The target is the Peptidase A2 domain-containing protein from Candidatus Kuenenbacteria.

Target sequence: MNLVFPYKQLGQKYFPIIPLVLSRGRQVKIAEALVDSGANISVFNSALAEELGIKIESGEKIVLSSANSHMIGYLHKVKTRLGKAQLNLPIIFTKELTSSFNLLGREGFFNKFIVCFNDGKSKIKLTALN

Starting nanobody (VHH) binder, numbered sequentially along the chain: QVQLQESGGGLVQAGGSLRLSCAASGSISIIYFMGWYRQAPGKQREFVAISDDEATQYAGSVKGRFTISRDNAKNTVYLQMNSLEPEDTAVYYCNVFTQFGHYWGQGTQVTVSA

Modelled complex:
Amino acid sequence: MNLVFPYKQLGQKYFPIIPLVLSRGRQVKIAEALVDSGANISVFNSALAEELGIKIESGEKIVLSSANSHMIGYLHKVKTRLGKAQLNLPIIFTKELTSSFNLLGREGFFNKFIVCFNDGKSKIKLTALN
Amino acid sequence: QVQLQESGGGLVQAGGSLRLSCAASGSISIIYFMGWYRQAPGKQREFVAISDDEATQYAGSVKGRFTISRDNAKNTVYLQMNSLEPEDTAVYYCNVFTQFGHYWGQGTQVTVSA
């Protein structure tokens, strides 16, 4: 299975930001995330968890460290759709997200797809491994 | 700027049918999803249905009764609502998700009487 997403244009630059469909119970929300091979796990703004009806603090507490600070988040597995592909994506939700974007990280995503960044054509291609 | 023109709402008796439509116009960018959400008085806006080029998805409460369809040439989405129940009463909002984010219609009232 191959999925192709155009990059998102922000000003004069193009970024590998792609849409995801997240589901919990009766709630279905569309989110965007930067495809980030430098992130071990996905990190999303907690506002999205609230919209999905997820009790954020019921997840496993995770402390994320950076050079100058620590960020507190809570890990949840979320039913996630990318095009036709269905995933049970591990996501850390945090109120302290410093990035302008949600991050789509390695766990549950990069280990299920070959991820090809085509900056010249401003496209990202996902090839399913299984 | 994307403008959304919704139509097809109204008053109907339980068991009846309505068809909603929503046409997107203006500065159209890449459209990822078109869909419908609804909001009953005093409740949170809830998902009804979405469609992209790959799949359709429905809320469990409407699956089998509602059908979403798209006419990509006209940038128009439809919601065929059959076997309507009083609990389907709500303002129905068209939603279009583009590479620049969400656009919402002004809403159309659907009222289902017993």
């Amino acid at each position: 299975m191959n999925l192709v997403f155009p990059y998102k244009q922000l000003g004069q630059k193009y970024f590998p930001i792609i849409p995801l469909v997240l589901s919990r119970g009766r709630q279905v929300k569309i989110a965007e995330a930067l495809v980030d091979s430098g992130a071990n796990i996905s990190v999303f703004n907690s506002a999205l968890a609230e919209e999905l009806g997820i009790k954020i603090e019921s997840g496993e507490k995770i402390v994320l460290s950076s050079a100058n600070s620590h960020m507190i988040g809570y890990l949840h597995k979320v039913k996630t759709r990318l095009g036709k592909a269905q995933l049970n994506l591990p996501i850390i939700f945090t109120k302290e997200l410093t990035s302008s974007f949600n991050l789509l990280g390695r766990e549950g995503f990069f280990n299920k797809f070959i991820v090809c960044f085509n900056d010249g054509k401003s496209k990202i291609k996902l090839t399913a491994l299984n | 700027q994307v403008q959304l023109q919704e139509s097809g709402g109204g008053l109907v008796q339980a068991g009846g049918s309505l068809r909603l439509s929503c046409a997107a116009s203006g500065s159209i960018s890449i459209i990822y999803f078109m869909g419908w959400y609804r909001q009953a008085p005093g409740k949170q806006r809830e998902f009804v249905a979405i469609s992209d080029d790959e799949a359709t998805q429905y809320a469990g409460s409407v699956k089998g009764r509602f059908t979403i369809s798209r006419d990509n040439a006209k940038n128009t989405v439809y919601l065929q609502m059959n076997s309507l129940e009083p609990e389907d009463t709500a303002v129905y909002y068209c939603n279009v998700f583009t590479q620049f984010g969400h656009y919402w219609g002004q809403g159309t009232q659907v009222t289902v009487s017993a």

All structures and binding outcomes here are computed predictions, with no measured affinities behind them.

Round 1. The binder's E54, in CDR2, rests against target G83 and K84. What does E54W do?

Prediction: Predicted binding is much stronger, and E54W is kept. W54 retains both contacts and also reaches target L3, probably because its broad ring can cover nonpolar surface that suits a charged glutamate poorly.

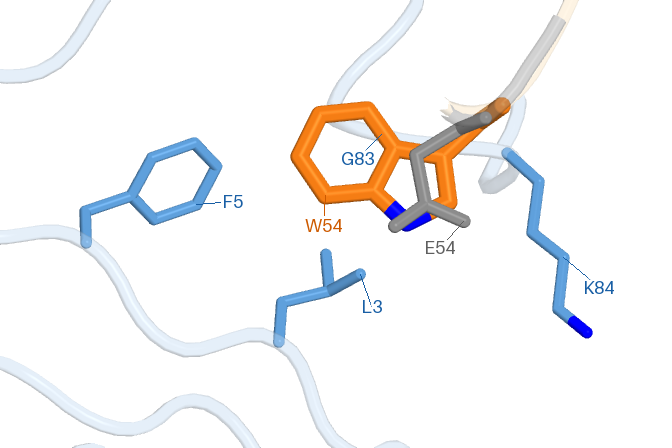
E54W near target L3, F5, G83 and K84, with the old side chain gray, the new one orange and target residues blue. Each close-up shows one of several predicted models, with close polar atoms joined by dashes; the discussion ignores those that don't recur across predictions.

Round 2. In CDR3, F97 touches target P19, I30 and E32, while H102 touches target I30. How does F97Y+H102E compare with the best design so far?

Prediction: The pair strengthens predicted binding, and both substitutions carry forward. Y97 contacts target I30 and E32, E102 has no lasting contact, and binder I50 shifts from target V21 to target I30. These contacts do not explain the gain, and neither substitution can be credited alone.

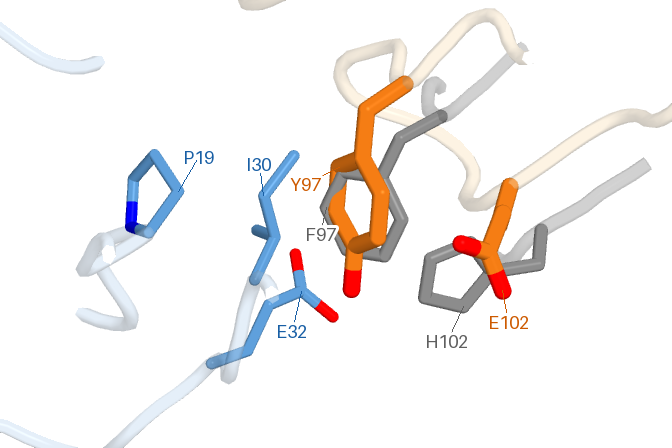
F97Y+H102E with target P19, I30 and E32.

Round 3. Binder Y97 lies against target I30 and E32. What follows from Y97K?

Prediction: Predicted binding is weaker, so Y97 stays. K97 touches the same residues and adds a salt bridge to target E32. The charge pair apparently fails to make up for losing a flat ring against the nonpolar target I30.

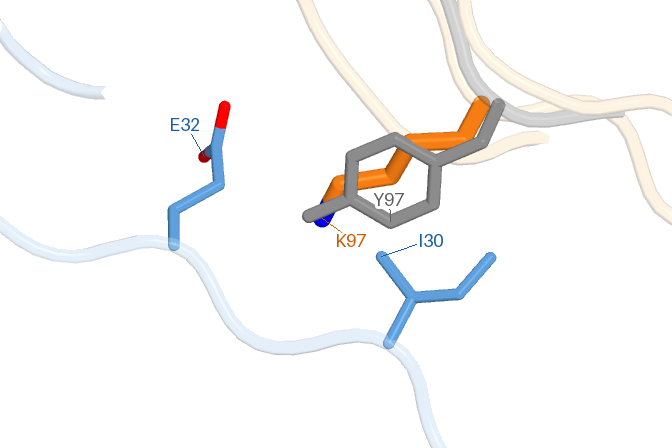
Y97K beside target I30 and E32.

Round 4. In CDR1, F33 sits on target P19, V21 and I30. How does F33L fare?

Prediction: Binding is predicted to be much weaker, and F33 remains. The variant has no reliable modelled placement, so its contacts are unknown. Leucine is hydrophobic too, but may be too short and branched to cover this patch.

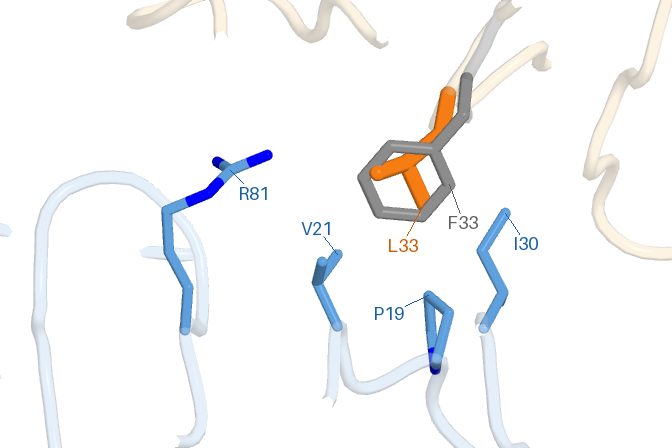
F33L with target P19, V21, I30 and R81.

Round 5. D52, in CDR2, forms a salt bridge with target R81. What is the effect of D52E?

Prediction: Predicted binding weakens sharply, and D52 is retained. No dependable bound arrangement emerges. Since the charge is unchanged, the extra methylene group may put the carboxylate out of position or crowd the site.

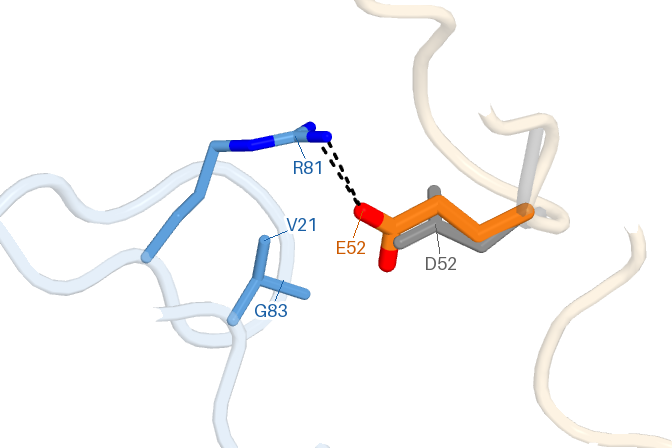
D52E near target V21, R81 and G83.

Round 6. In the best design so far, Y32 of CDR1 leans on target F5 and P19. What happens with Y32G?

Prediction: Much weaker predicted binding leaves Y32 in place. The binder sits differently on the target, with G32 only grazing target S100. Glycine removes the ring and adds backbone flexibility, either of which could unsettle the original fit.

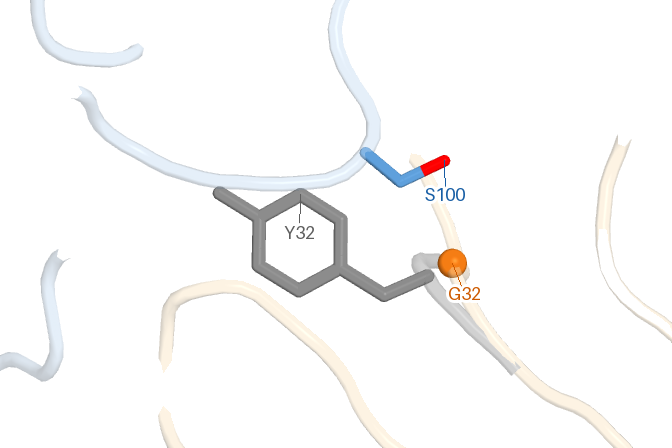
Y32G near target S100, with the earlier binder superimposed on the variant's pose.

Round 7. Binder F33 covers target P19, V21 and I30. What does F33Q do there?

Prediction: The substitution is dropped, as predicted binding is far weaker. The binder cannot be placed with confidence. A polar amide is probably a poor partner for three nonpolar side chains, which offer it no hydrogen bonds.

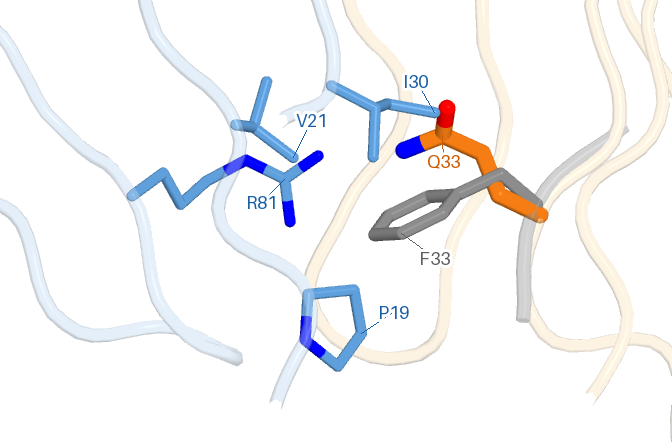
F33Q laid onto the earlier design's pose, with target P19, V21, I30 and R81.

Round 8. With binder F33 still on target P19, V21 and I30, how does F33M compare?

Prediction: Predicted binding is weaker, and F33 stays. M33 reaches the same residues, while binder W54 gains target F5 and loses target M1 and K84. Flexible methionine may fit the patch better than leucine or glutamine, yet less snugly than an aromatic ring.

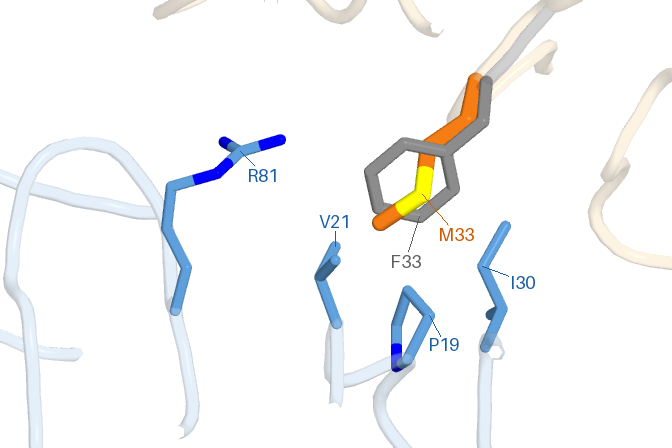
F33M beside target P19, V21, I30 and R81.

Round 9. Binder Y32 contacts target F5 and P19. What comes of Y32K?

Prediction: Binding is expected to be much weaker, so Y32 is kept. K32 only brushes target P6. Binder I30 also loses target P6, and binder W54 loses target M1. A slender, charged side chain seems unable to replace the ring on this nonpolar surface.

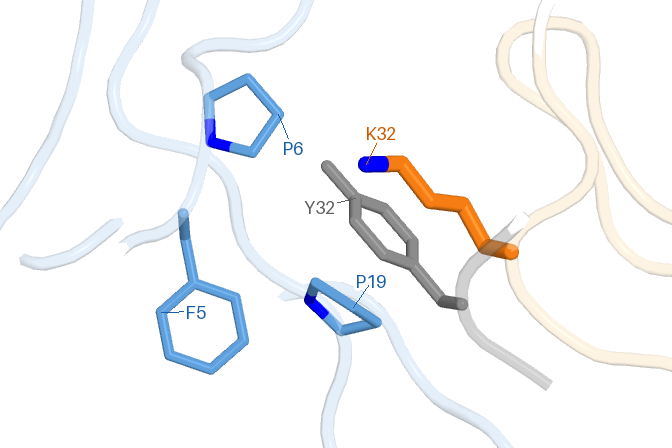
Y32K with target F5, P6 and P19.

Round 10. Binder W54 now spans target M1, L3, G83 and K84. What does W54K change?

Prediction: Predicted binding becomes far weaker, and W54 remains. K54 touches only target K84, although binder Y97 picks up target P19. Lost nonpolar coverage is a likely cause, perhaps compounded by placing like charges together.

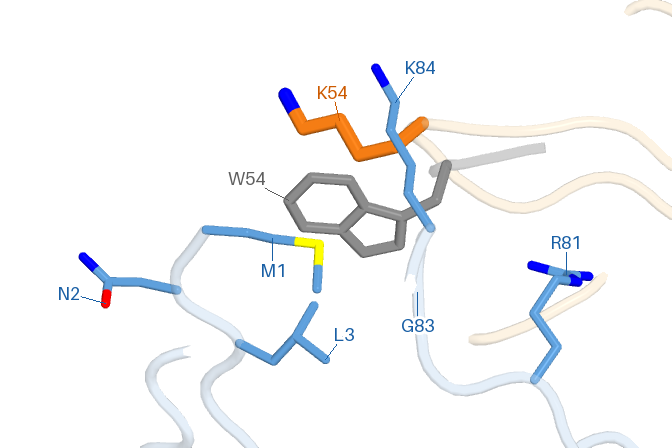
W54K among target M1, N2, L3, R81, G83 and K84.

Round 11. Binder Y97 meets target I30 and E32. How does the design respond to Y97P?

Prediction: With much weaker predicted binding, the variant is set aside. Its position on the target is uncertain. Proline removes both the aromatic ring and a backbone NH, and its rigidity may distort the base of CDR3.

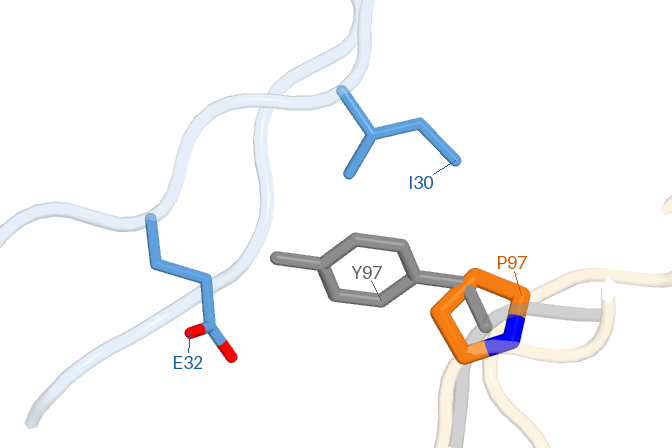
Y97P near target I30 and E32.

Round 12. Binder Y32 touches target F5 and P19, and binder Y97 touches target I30 and E32. What does Y32A+Y97W do?

Prediction: Together they make predicted binding far weaker, and neither is kept. No reliable complex is modelled. Losing the ring at position 32 could be enough, judging by Y32G and Y32K, but the effect of Y97W cannot be separated out.

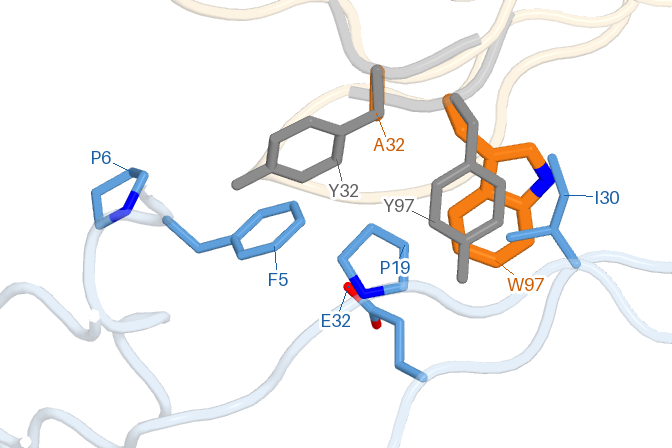
Y32A+Y97W laid onto the earlier design's pose, with target F5, P6, P19, I30 and E32.

Round 13. Binder Y32 rests on target F5 and P19, and binder W54 on target M1, L3, G83 and K84. How does Y32F+W54M fare?

Prediction: Predicted binding is much weaker, so both are discarded. F32 and M54 keep those contacts, and F32 adds target P6, but the framework's E46 loses its salt bridge to target R26. That loss, the missing hydroxyl or methionine's smaller surface could each contribute; the contacts do not settle which.

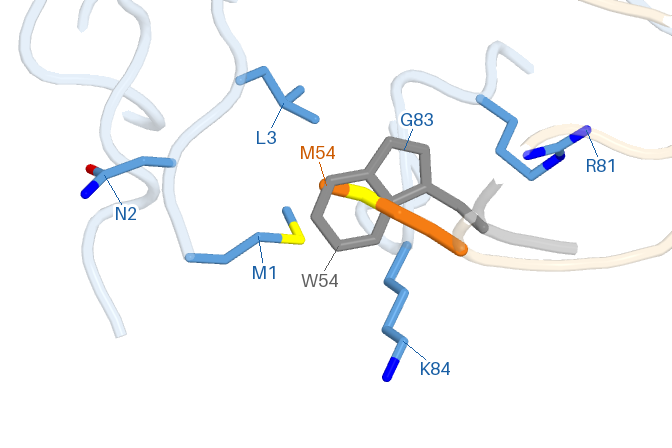
W54M with target M1, N2, L3, R81, G83 and K84.

Round 14. Binder F33 lies over target P19, V21 and I30. What is the effect of F33Y?

Prediction: Predicted binding is stronger, and F33Y joins the best design so far. Y33 keeps those contacts and adds a hydrogen bond to the backbone of target P19. Tyrosine probably preserves the ring's fit while its hydroxyl reaches a backbone carbonyl beside the nonpolar patch.

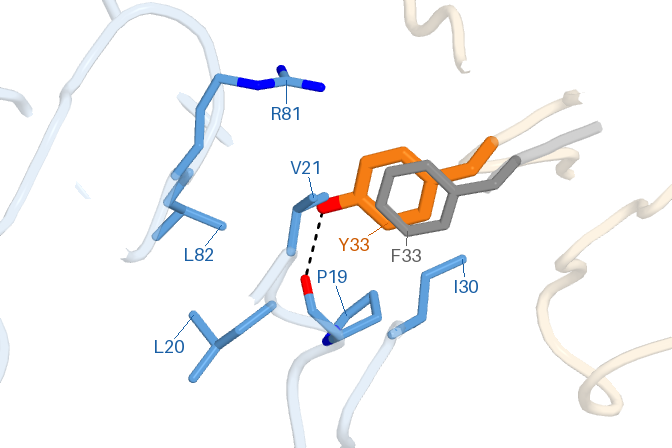
F33Y among target P19, L20, V21, I30, R81 and L82.

Round 15. Binder Y97 now contacts target P19, I30 and E32, with a hydrogen bond to E32. What follows from Y97M?

Prediction: Y97 stays, because predicted binding is much weaker. M97 touches target I30 and E32 but loses P19 and the hydrogen bond. Binder Y33 also loses its bond to the target backbone, and binder W54 loses target M1. This suggests that Y97 helps seat other binder residues as well as making its own contacts.

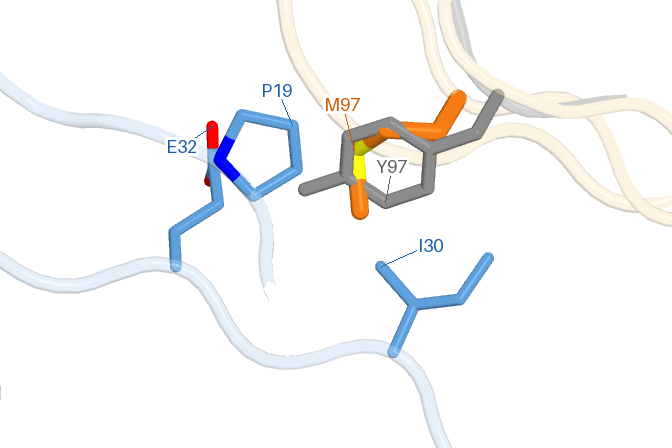
Y97M beside target P19, I30 and E32.

Round 16. With Y33 present, binder W54 covers target M1, N2, L3, G83 and K84. What does W54K do in this setting?

Prediction: Again predicted binding is far weaker, and W54 is retained. K54 reaches only target L3 and G83, while binder A55 picks up target K84. In both settings, lysine appears too narrow and polar to stand in for tryptophan.

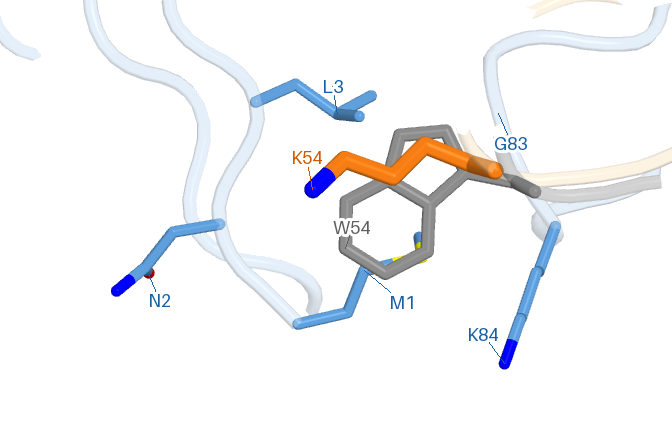
W54K with target M1, N2, L3, G83 and K84.

Round 17. Binder D52 pairs with target R81 through a salt bridge. What happens with D52N?

Prediction: The result is much weaker predicted binding, so D52 stays. N52 makes only glancing contact with target G83, and binder Q57 loses its hydrogen bond to target R81. Asparagine keeps roughly the size without the charge, so together with D52E this suggests that both matter.

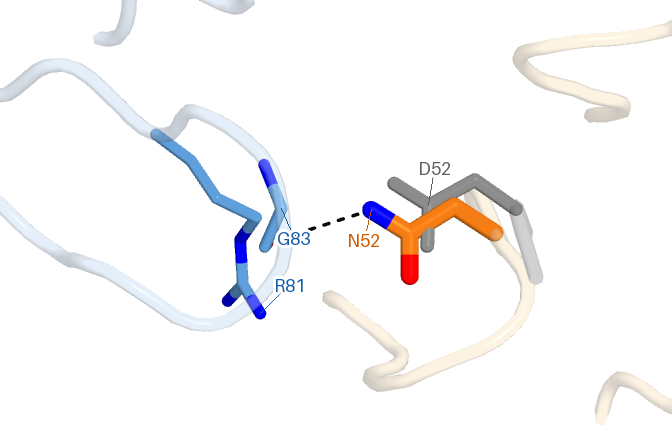
D52N near target R81 and G83.

The best design overall carries F33Y+E54W+F97Y+H102E. Its predicted binding is much stronger than that of the starting design, and its interface is modelled with confidence.

Final sequence: QVQLQESGGGLVQAGGSLRLSCAASGSISIIYYMGWYRQAPGKQREFVAISDDWATQYAGSVKGRFTISRDNAKNTVYLQMNSLEPEDTAVYYCNVYTQFGEYWGQGTQVTVSA

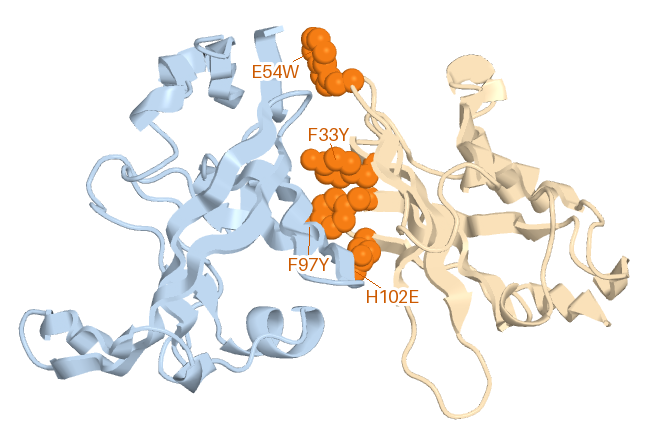
The whole final complex, with the target pale blue, the binder pale orange and side chains that differ from the start as orange spheres.

Against this target, the predictions favor aromatic side chains on the nonpolar surface, supported by well-placed polar groups. At binder position 54 they favor tryptophan, spanning the target's N-terminal residues and its loop at G83 and K84. At 33 and 97 they favor tyrosines, which share target P19 and I30 and hydrogen bond to the target's P19 backbone and E32, respectively. Position 32 does best with tyrosine against target F5 and P19, and position 52 with a short, charged aspartate facing target R81.

Around these, binder I30, F47 and I50 add nonpolar contacts, binder Y37 and Q57 add hydrogen bonds, and binder E46 pairs with target R26, though no substitution tests their importance.

The predictions disfavor replacing the aromatic residues with smaller, flexible or charged ones, even when a salt bridge is gained. They also argue against glycine at binder position 32, proline at 97, and changing either the length or the charge of D52.